# Reshaping a nanobody against a DUF2249 domain-containing protein

The target is a DUF2249 domain-containing protein from Rhodospirillales.

Target sequence: MPQATSHSTESIVDVRTLVPAQRHAKIFELVNGLAPGASFILVNDHDPKPLYYQLEAEYPKQFTWTYVERGPEVWRVAIGKIAQAA

Starting nanobody, numbered sequentially: QVQLVESGGGLVQPGGSLRLSCAASGFTVSSYFLAWFRQAPGKEREGVSWLSARNDSATYVDSVKDRFTISRHNANNTVYLQMNMLKPEDTAIYYCAALEPELLTGFDEEDYYWGQGTQVTVSS

Backbone model:
């Protein structure tokens, strides 16, 4: 039986509706609070690639980045924290 | 009061080298996420190289890896981009950019502080 009932249960965070200050605070909270092995889907109105650059530089080898939808109008990226704890 | 001023651009032959400078004021380069972007004629601005706010960890887009080196010099509050083995496809306006280290939401260009850019032209 195909997994017709299987949905991603990852949290979906749509920042398109947040004012800039709320948007920055929300992303900071989510990234810093992400438990090992967990993930969320960021929904944005443009490619959030600049955040990827920061994650690569500041937290090397700690996060995963997977495009779920690549625009042009809606961008969805699954951001996960790697499960390998020390 | 944050300001970034790029310099060091110019005309160079393929295979040549240039060093771009980005003088910062209003903050210390040692505490910020720093990056170089470029925009070629008719193209979107793209990230080229970036430095961690917390250390000297550097990252590069694949097309410039092993040719470009980003560095920060705290004594003169400047960030550099050493560009070697330049190719015609490196022709672009190069921009210095900075982001406060407490912000992990730099996915909008408006989140960055930007310089006005310096032109690099690699003639074939």
């Amino acid at each position: 039986m195909p997994q017709a009932t299987s949905h991603s249960t990852e949290s979906i965070v749509d920042v398109r509706t947040l004012v800039p200050a709320q948007r920055h605070a929300k992303i900071f909270e989510l990234v810093n609070g992400l438990a090992p092995g967990a993930s969320f889907i960021l929904v944005n109105d443009h490619d959030p690639k600049p955040l990827y650059y920061q994650l690569e530089a500041e937290y090397p080898k700690q996060f995963t980045w997977t495009y779920v939808e690549r625009g042009p109008e809606v961008w969805r990226v699954a951001i996960g924290k790697i499960a390998q704890a020390a | 009061q944050v300001q970034l001023v790029e310099s060091g651009g110019g005309l160079v032959q393929p295979g040549g080298s240039l060093r771009l400078s980005c003088a910062a004021s209003g903050f210390t380069v040692s505490s910020y996420f720093l990056a170089w972007f470029r925009q070629a004629p008719g193209k979107e601005r793209e990230g080229v190289s970036w430095l961690s706010a917390r250390n000297d960890s550097a990252t590069y887009v694949d097309s410039v890896k092993d040719r470009f080196t980003i560095s920060r010099h705290n004594a003169n509050n400047t960030v550099y981009l050493q560009m070697n083995m330049l190719k015609p496809e490196d022709t672009a306006i190069y921009y210095c950019a900075a982001l406060e280290p407490e912000l992990l939401t730099g996915f909008d260009e408006e989140d960055y502080y930007w310089g006005q850019g310096t032109q690099v032209t690699v003639s074939s």

Every structure and binding outcome here comes from computation, and none has been measured.

## Round 1

The first swaps are T105->L/G106->A/F107->L, all in the binder's CDR3. T105 rests on target I27, G106 makes a backbone hydrogen bond to target Q54, and F107 spreads across the target's V15, R23, I27, N44 and P48.

The trio is a predicted gain for binding and becomes the best design so far. L105 reaches the target's I27, F28, V31, L51 and Q54, and its backbone bonds to H24. A106 keeps its hydrogen bond and adds target P50, while L107 retains only target R23. Filling the greasy patch between the target's helices with L105 is a plausible explanation, though no swap is tested alone.

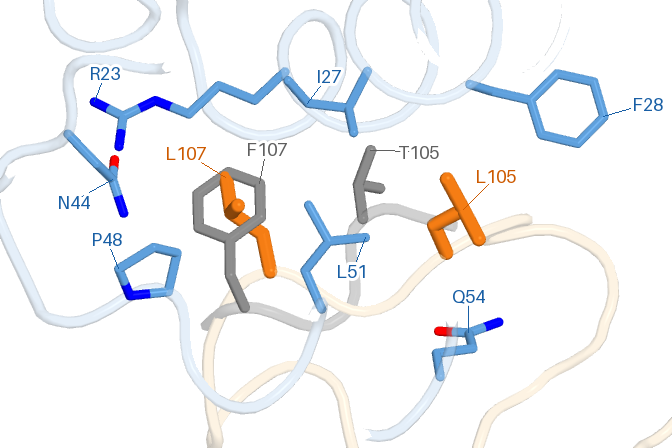
F107->L and T105->L near target R23, I27, F28 and L51, with old side chains gray, new ones orange and target residues blue. In every panel, a dashed line is a polar contact in that particular model; a bond that most other predictions lack is treated as absent in the text.

## Round 2

Next comes A53->I/L103->G/L107->W. In CDR2, the binder's A53 bonds through its backbone to target E58. In CDR3, L103 lies against target H24 and makes a backbone bond to it, and L107 touches target R23.

Seemingly, this variant's predicted affinity is lower than that of the best design so far, so it is dropped. It cannot be placed reliably on the target. Tryptophan may be too bulky at 107, or glycine may loosen the loop.

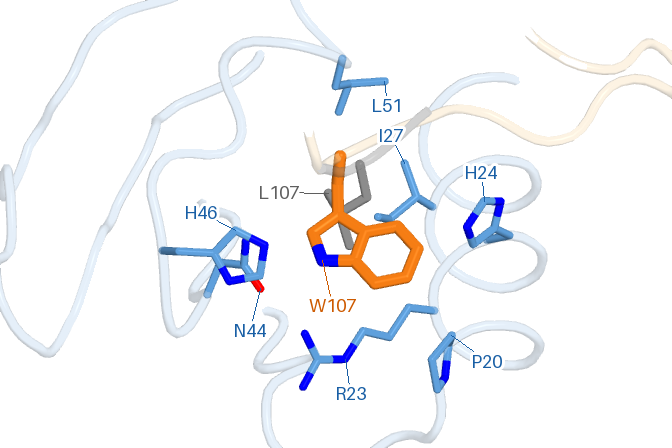
L107->W with target R23, H24, I27 and N44.

## Round 3

L51->F/S52->Y/A53->F/E109->S falls mostly in CDR2. The binder's L51 has no consistent partner, S52 and A53 hydrogen-bond to target E58, and E109 in CDR3 grazes target P50.

Judged against the best design so far, the modelled hold is looser, and the swaps are discarded. No trustworthy complex emerges. I suspect that three consecutive aromatics crowd a turn where small residues approach target E58.

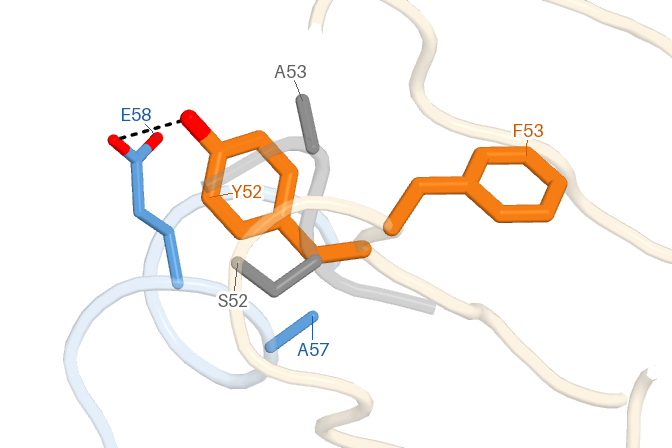
S52->Y and A53->F beside target A57 and E58.

## Round 4

In S52->G/L99->P/L103->P/L105->I, the affected binder residues are S52, bonded to target E58; L99, skimming target Q54; L103, against target H24; and L105, in the patch around target I27 and F28.

Carrying these swaps, the binder is predicted to be impaired in binding, and the round 1 design stays. The binding geometry is uncertain. Two prolines could distort CDR3, and glycine removes the serine hydroxyl, so this says little about isoleucine at 105.

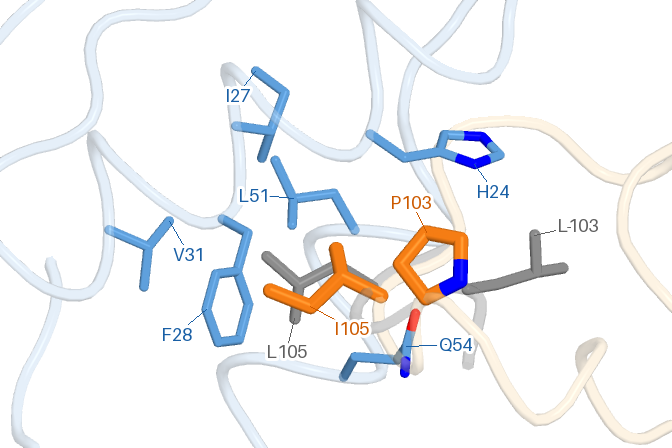
L105->I and L103->P near target H24, I27, F28 and L51.

## Round 5

The swaps are F33->I/R54->K/L104->P/Y112->M. In CDR1, F33 covers the target's Y53, Q54 and A57. The binder's R54 forms a salt bridge and a hydrogen bond with target E58, L104 contacts target F28 and Q54, and Y112 leans on target P50.

The combination is worth a look because it impairs predicted binding, and it is not kept. I33 trades target Y53 for E58, K54 touches E58 without the polar bonds, P104 shifts to target H24, and M112 stays on P50. The binder's W50 and L103 also lose hydrogen bonds, so the cost is probably spread around.

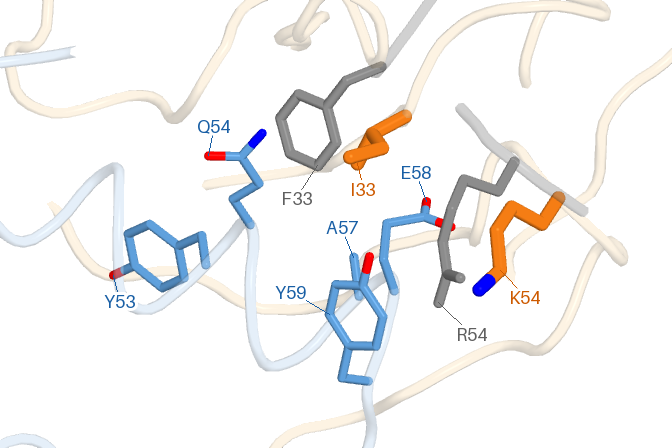
F33->I and R54->K with target Y53, Q54, A57 and E58.

## Round 6

W50->L is a single swap in CDR2. The tryptophan sits against the target's Y53 and A57 and hydrogen-bonds to the backbone of Y53.

W50->L is a computed gain for binding and is carried forward. Leucine keeps both neighbours but gives up the hydrogen bond. Binder T59 now bonds to the backbone of target E56, L104 exchanges target F28 for H24 and E58, and L105 loses touch with H24 and I27. The smaller side chain may let the binder settle more comfortably against this helix.

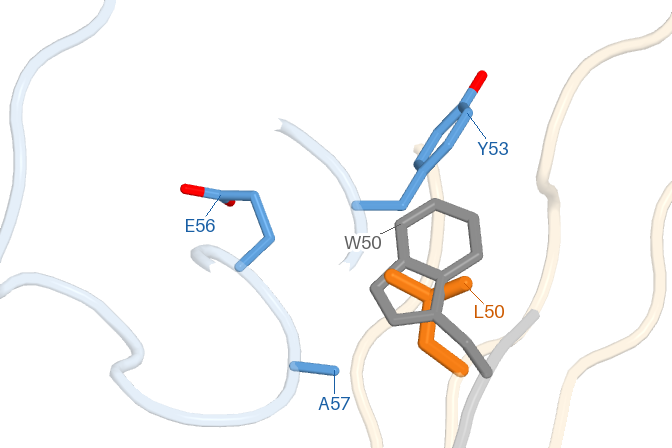
W50->L beside target Y53, E56 and A57.

## Round 7

E109->Y changes a CDR3 glutamate that only brushes target P50.

The variant's predicted affinity appears higher than that of the best design so far, which it replaces. Tyrosine makes proper contact with target P50. Aromatic rings stack well against proline, and that probably serves this spot better than a carboxylate does.

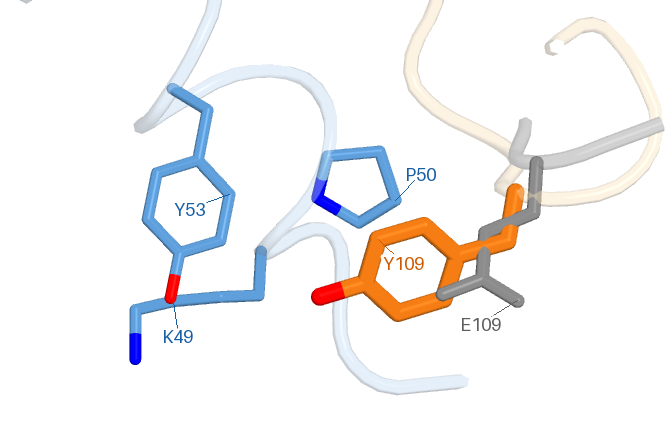
E109->Y with target K49, P50 and Y53.

## Round 8

L50->W/L103->R/Y109->E restores two starting residues and adds an arginine. The binder's L50 touches target Y53 and A57, L103 makes a backbone bond to target H24, and Y109 lies on target P50.

Against the best design so far, the modelled grip is far looser, and the variant is rejected. W50 regains its bond to target Y53, but R103 and E109 make only glancing contacts, and binder R54 loses target Y59. Undoing two helpful swaps likely explains much of this, leaving the arginine's share unknown.

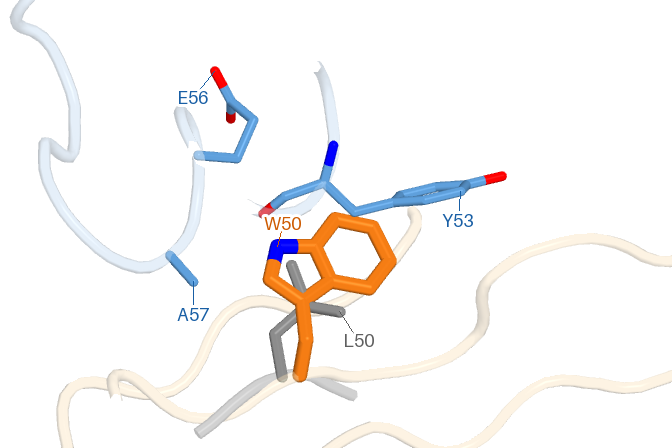
L50->W against target Y53, E56 and A57.

## Round 9

D56->G/P101->G/E102->K/D108->Q spans CDR2 and CDR3. The binder's D56 and P101 have no regular partners, E102 grazes target H24, and D108 hydrogen-bonds to target H46.

With these swaps the binder shows improved predicted binding, and all four are kept. Q108 preserves the bond to target H46 and also lies against it. G56 stays clear, while G101 and K102 just brush target Q54 and F28, respectively. Hydrogen bonds rearrange too: binder R54 exchanges the backbone of target E58 for Y59, L104 switches from target H24 to Q54, and L105 recovers H24. A better-seated CDR3 or the removal of three acidic side chains could be responsible.

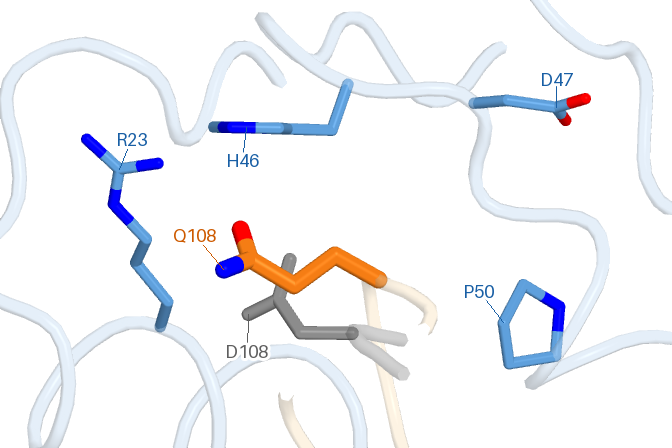
D108->Q near target R23, H46, D47 and P50.

## Round 10

D111->H alters a CDR3 aspartate that sits against target H24.

This one deserves attention because it sharply impairs predicted binding, so D111 stays. H111 finds no lasting partner, and binder A106 leaves target P50 while gaining a backbone bond with target L51. A small carboxylate probably complements target H24 and supports the loop in a way a second histidine cannot.

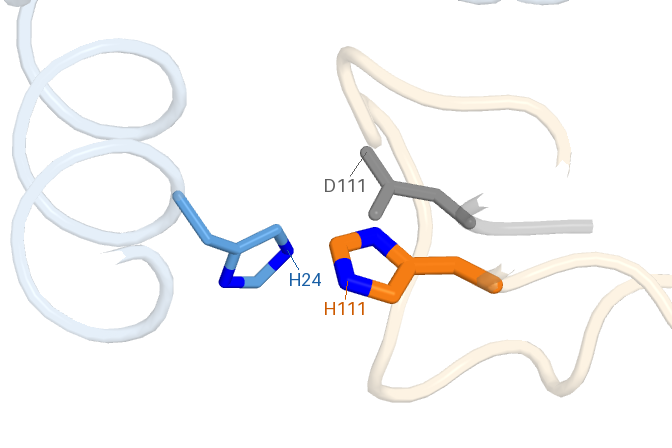
D111->H beside target H24.

## Round 11

Now the swaps are R54->S/G101->I/K102->E. The binder's R54 touches and hydrogen-bonds to target E58 and Y59, while G101 and K102 lightly touch target Q54 and F28, respectively.

The set is a large predicted loss for binding and is abandoned. S54 bonds to target E58 but loses Y59, I101 skims E58, and E102 has no steady partner. Despite some new contacts elsewhere, binder L107 loses its backbone bond to target N44, and D111 leaves target H24. That suggests a displaced CDR3, without identifying the swap responsible.

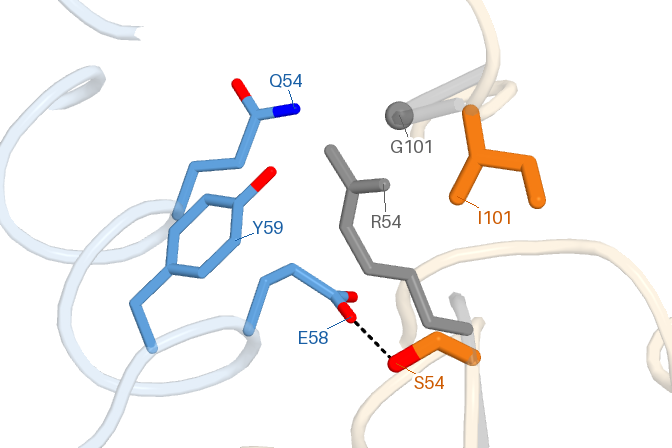
R54->S and G101->I near target Q54, E58 and Y59.

## Round 12

L107->H replaces a CDR3 leucine that nestles against target R23 and I27, its backbone bonded to target N44.

The variant's computed affinity looks much lower than that of the best design so far, and leucine is retained. Histidine keeps those contacts and adds target H24, so the contacts alone do not explain the drop. Burying a polar ring between the target's R23 and I27 may be costly.

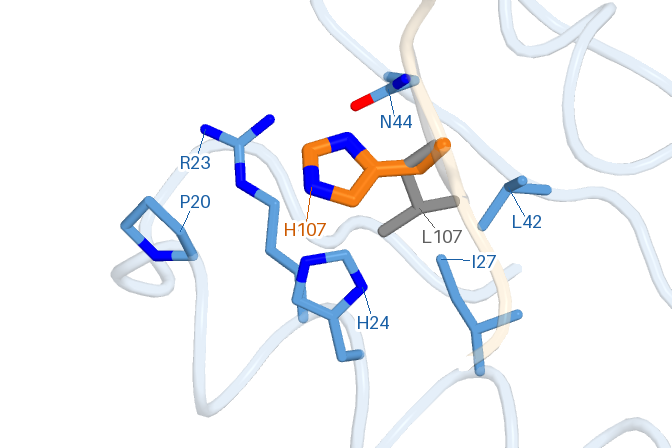
L107->H among target R23, H24, I27 and N44.

## Round 13

R54->W revisits the CDR2 arginine that touches and hydrogen-bonds to target E58 and Y59.

Judged against the best design so far, the predicted hold is neither noticeably firmer nor looser, and arginine stays. W54 simply rests on target E58. Either the arginine's bonds contribute little or the broad ring compensates, which cautions against blaming position 54 for rounds 5 and 11.

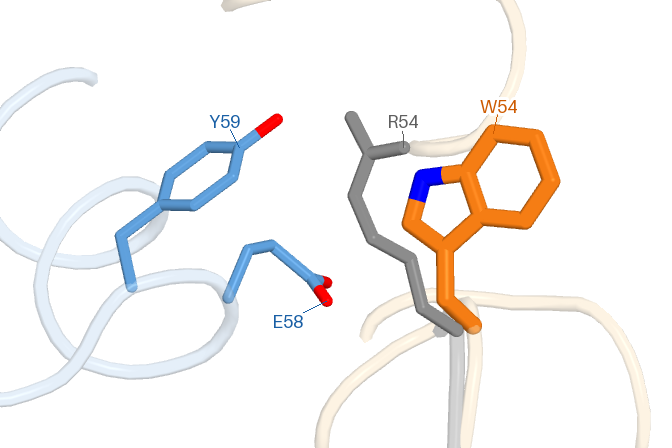
R54->W with target E58 and Y59.

## Round 14

S52->K/L107->Y/Y109->M/Y112->L changes four contact residues. The binder's S52 bonds to target E58, L107 meets target R23, I27 and N44, Y109 covers target K49 and P50, and Y112 touches P50 and bonds to its backbone.

So changed, the binder is severely impaired in predicted binding, and the swaps are set aside. The complex cannot be modelled with confidence. Losing both tyrosines around target P50 could be enough, as could crowding at binder position 52 or 107.

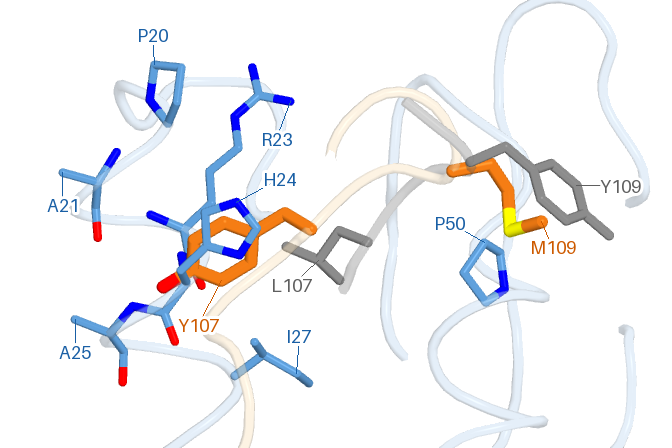
L107->Y and Y109->M, laid onto the earlier design's pose, near target R23, H24, I27 and P50.

## Round 15

L104->K puts a charge in CDR3, where the leucine touches target H24 and bonds through its backbone to target Q54.

The swap is instructive because it hardly moves predicted binding, and it is not adopted. Lysine preserves both interactions. Presumably its aliphatic stem stands in for leucine while the charged tip reaches solvent.

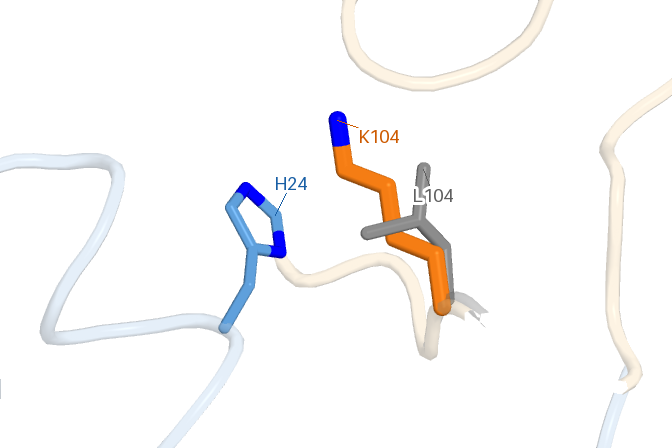
L104->K beside target H24.

## Round 16

In F33->N/L50->D/L103->I/Y109->V, the binder's F33 and L50 share target Y53 and A57, with F33 also reaching Q54. L103 grazes target F28, and Y109 covers target K49 and P50.

The combination is a large computed loss for binding and is not kept. No dependable binding arrangement is found. Putting polar groups against target Y53 and A57 is a likely cause, though losing the ring at binder position 109 may contribute.

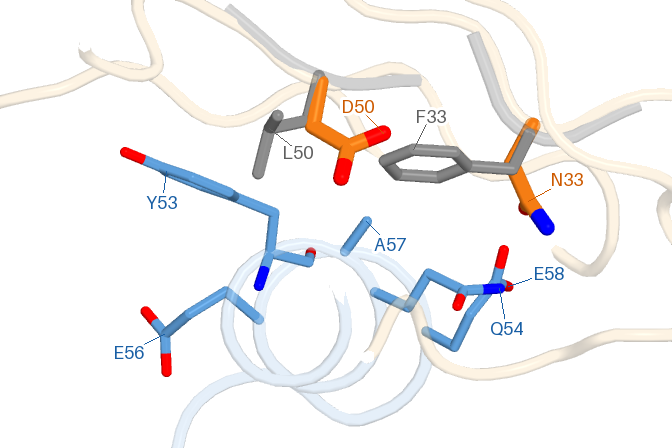
F33->N and L50->D, laid onto the earlier design's pose, near target Y53, Q54, E56 and A57.

## What this target wants from a binder

The best design overall comes from round 9 and carries W50->L/D56->G/P101->G/E102->K/T105->L/G106->A/F107->L/D108->Q/E109->Y. It is predicted to bind far better than the start, with a confidently modelled interface.

Final sequence: QVQLVESGGGLVQPGGSLRLSCAASGFTVSSYFLAWFRQAPGKEREGVSLLSARNGSATYVDSVKDRFTISRHNANNTVYLQMNMLKPEDTAIYYCAALEGKLLLALQYEDYYWGQGTQVTVSS

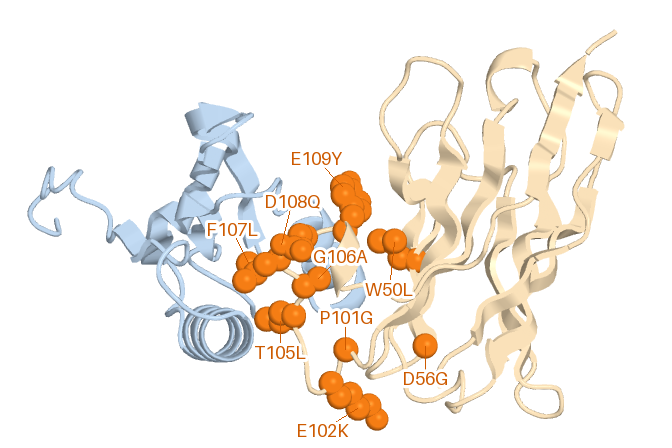
The whole final complex, with the target pale blue, the binder pale orange and side chains that differ from the start as orange spheres.

The predictions favor a CDR3 with a nonpolar centre: L105 in the patch formed by target I27, F28, V31 and L51, a small A106 by target P50, and L107 against target R23 and I27. Backbone hydrogen bonds to target H24, N44 and Q54 secure this stretch. Around it, they favor Q108 at target H46, D111 at target H24, and tyrosines at 109 and 112 over target P50.

On the helix bearing target Y53 and A57, the models favor hydrophobic cover from binder F33 and L50, with leucine preferred to tryptophan. The binder's small S52 and A53 supply hydrogen bonds to target E58. Binder position 54 tolerates tryptophan, and 104 tolerates lysine.

The clearest things to avoid, by these predictions, are histidine at binder position 107 or 111 and glutamate in place of Y109. Prolines in CDR3, bulky residues at 52 and 53, and polar residues at 33 and 50 also look unfavorable, though that evidence comes only from combined swaps.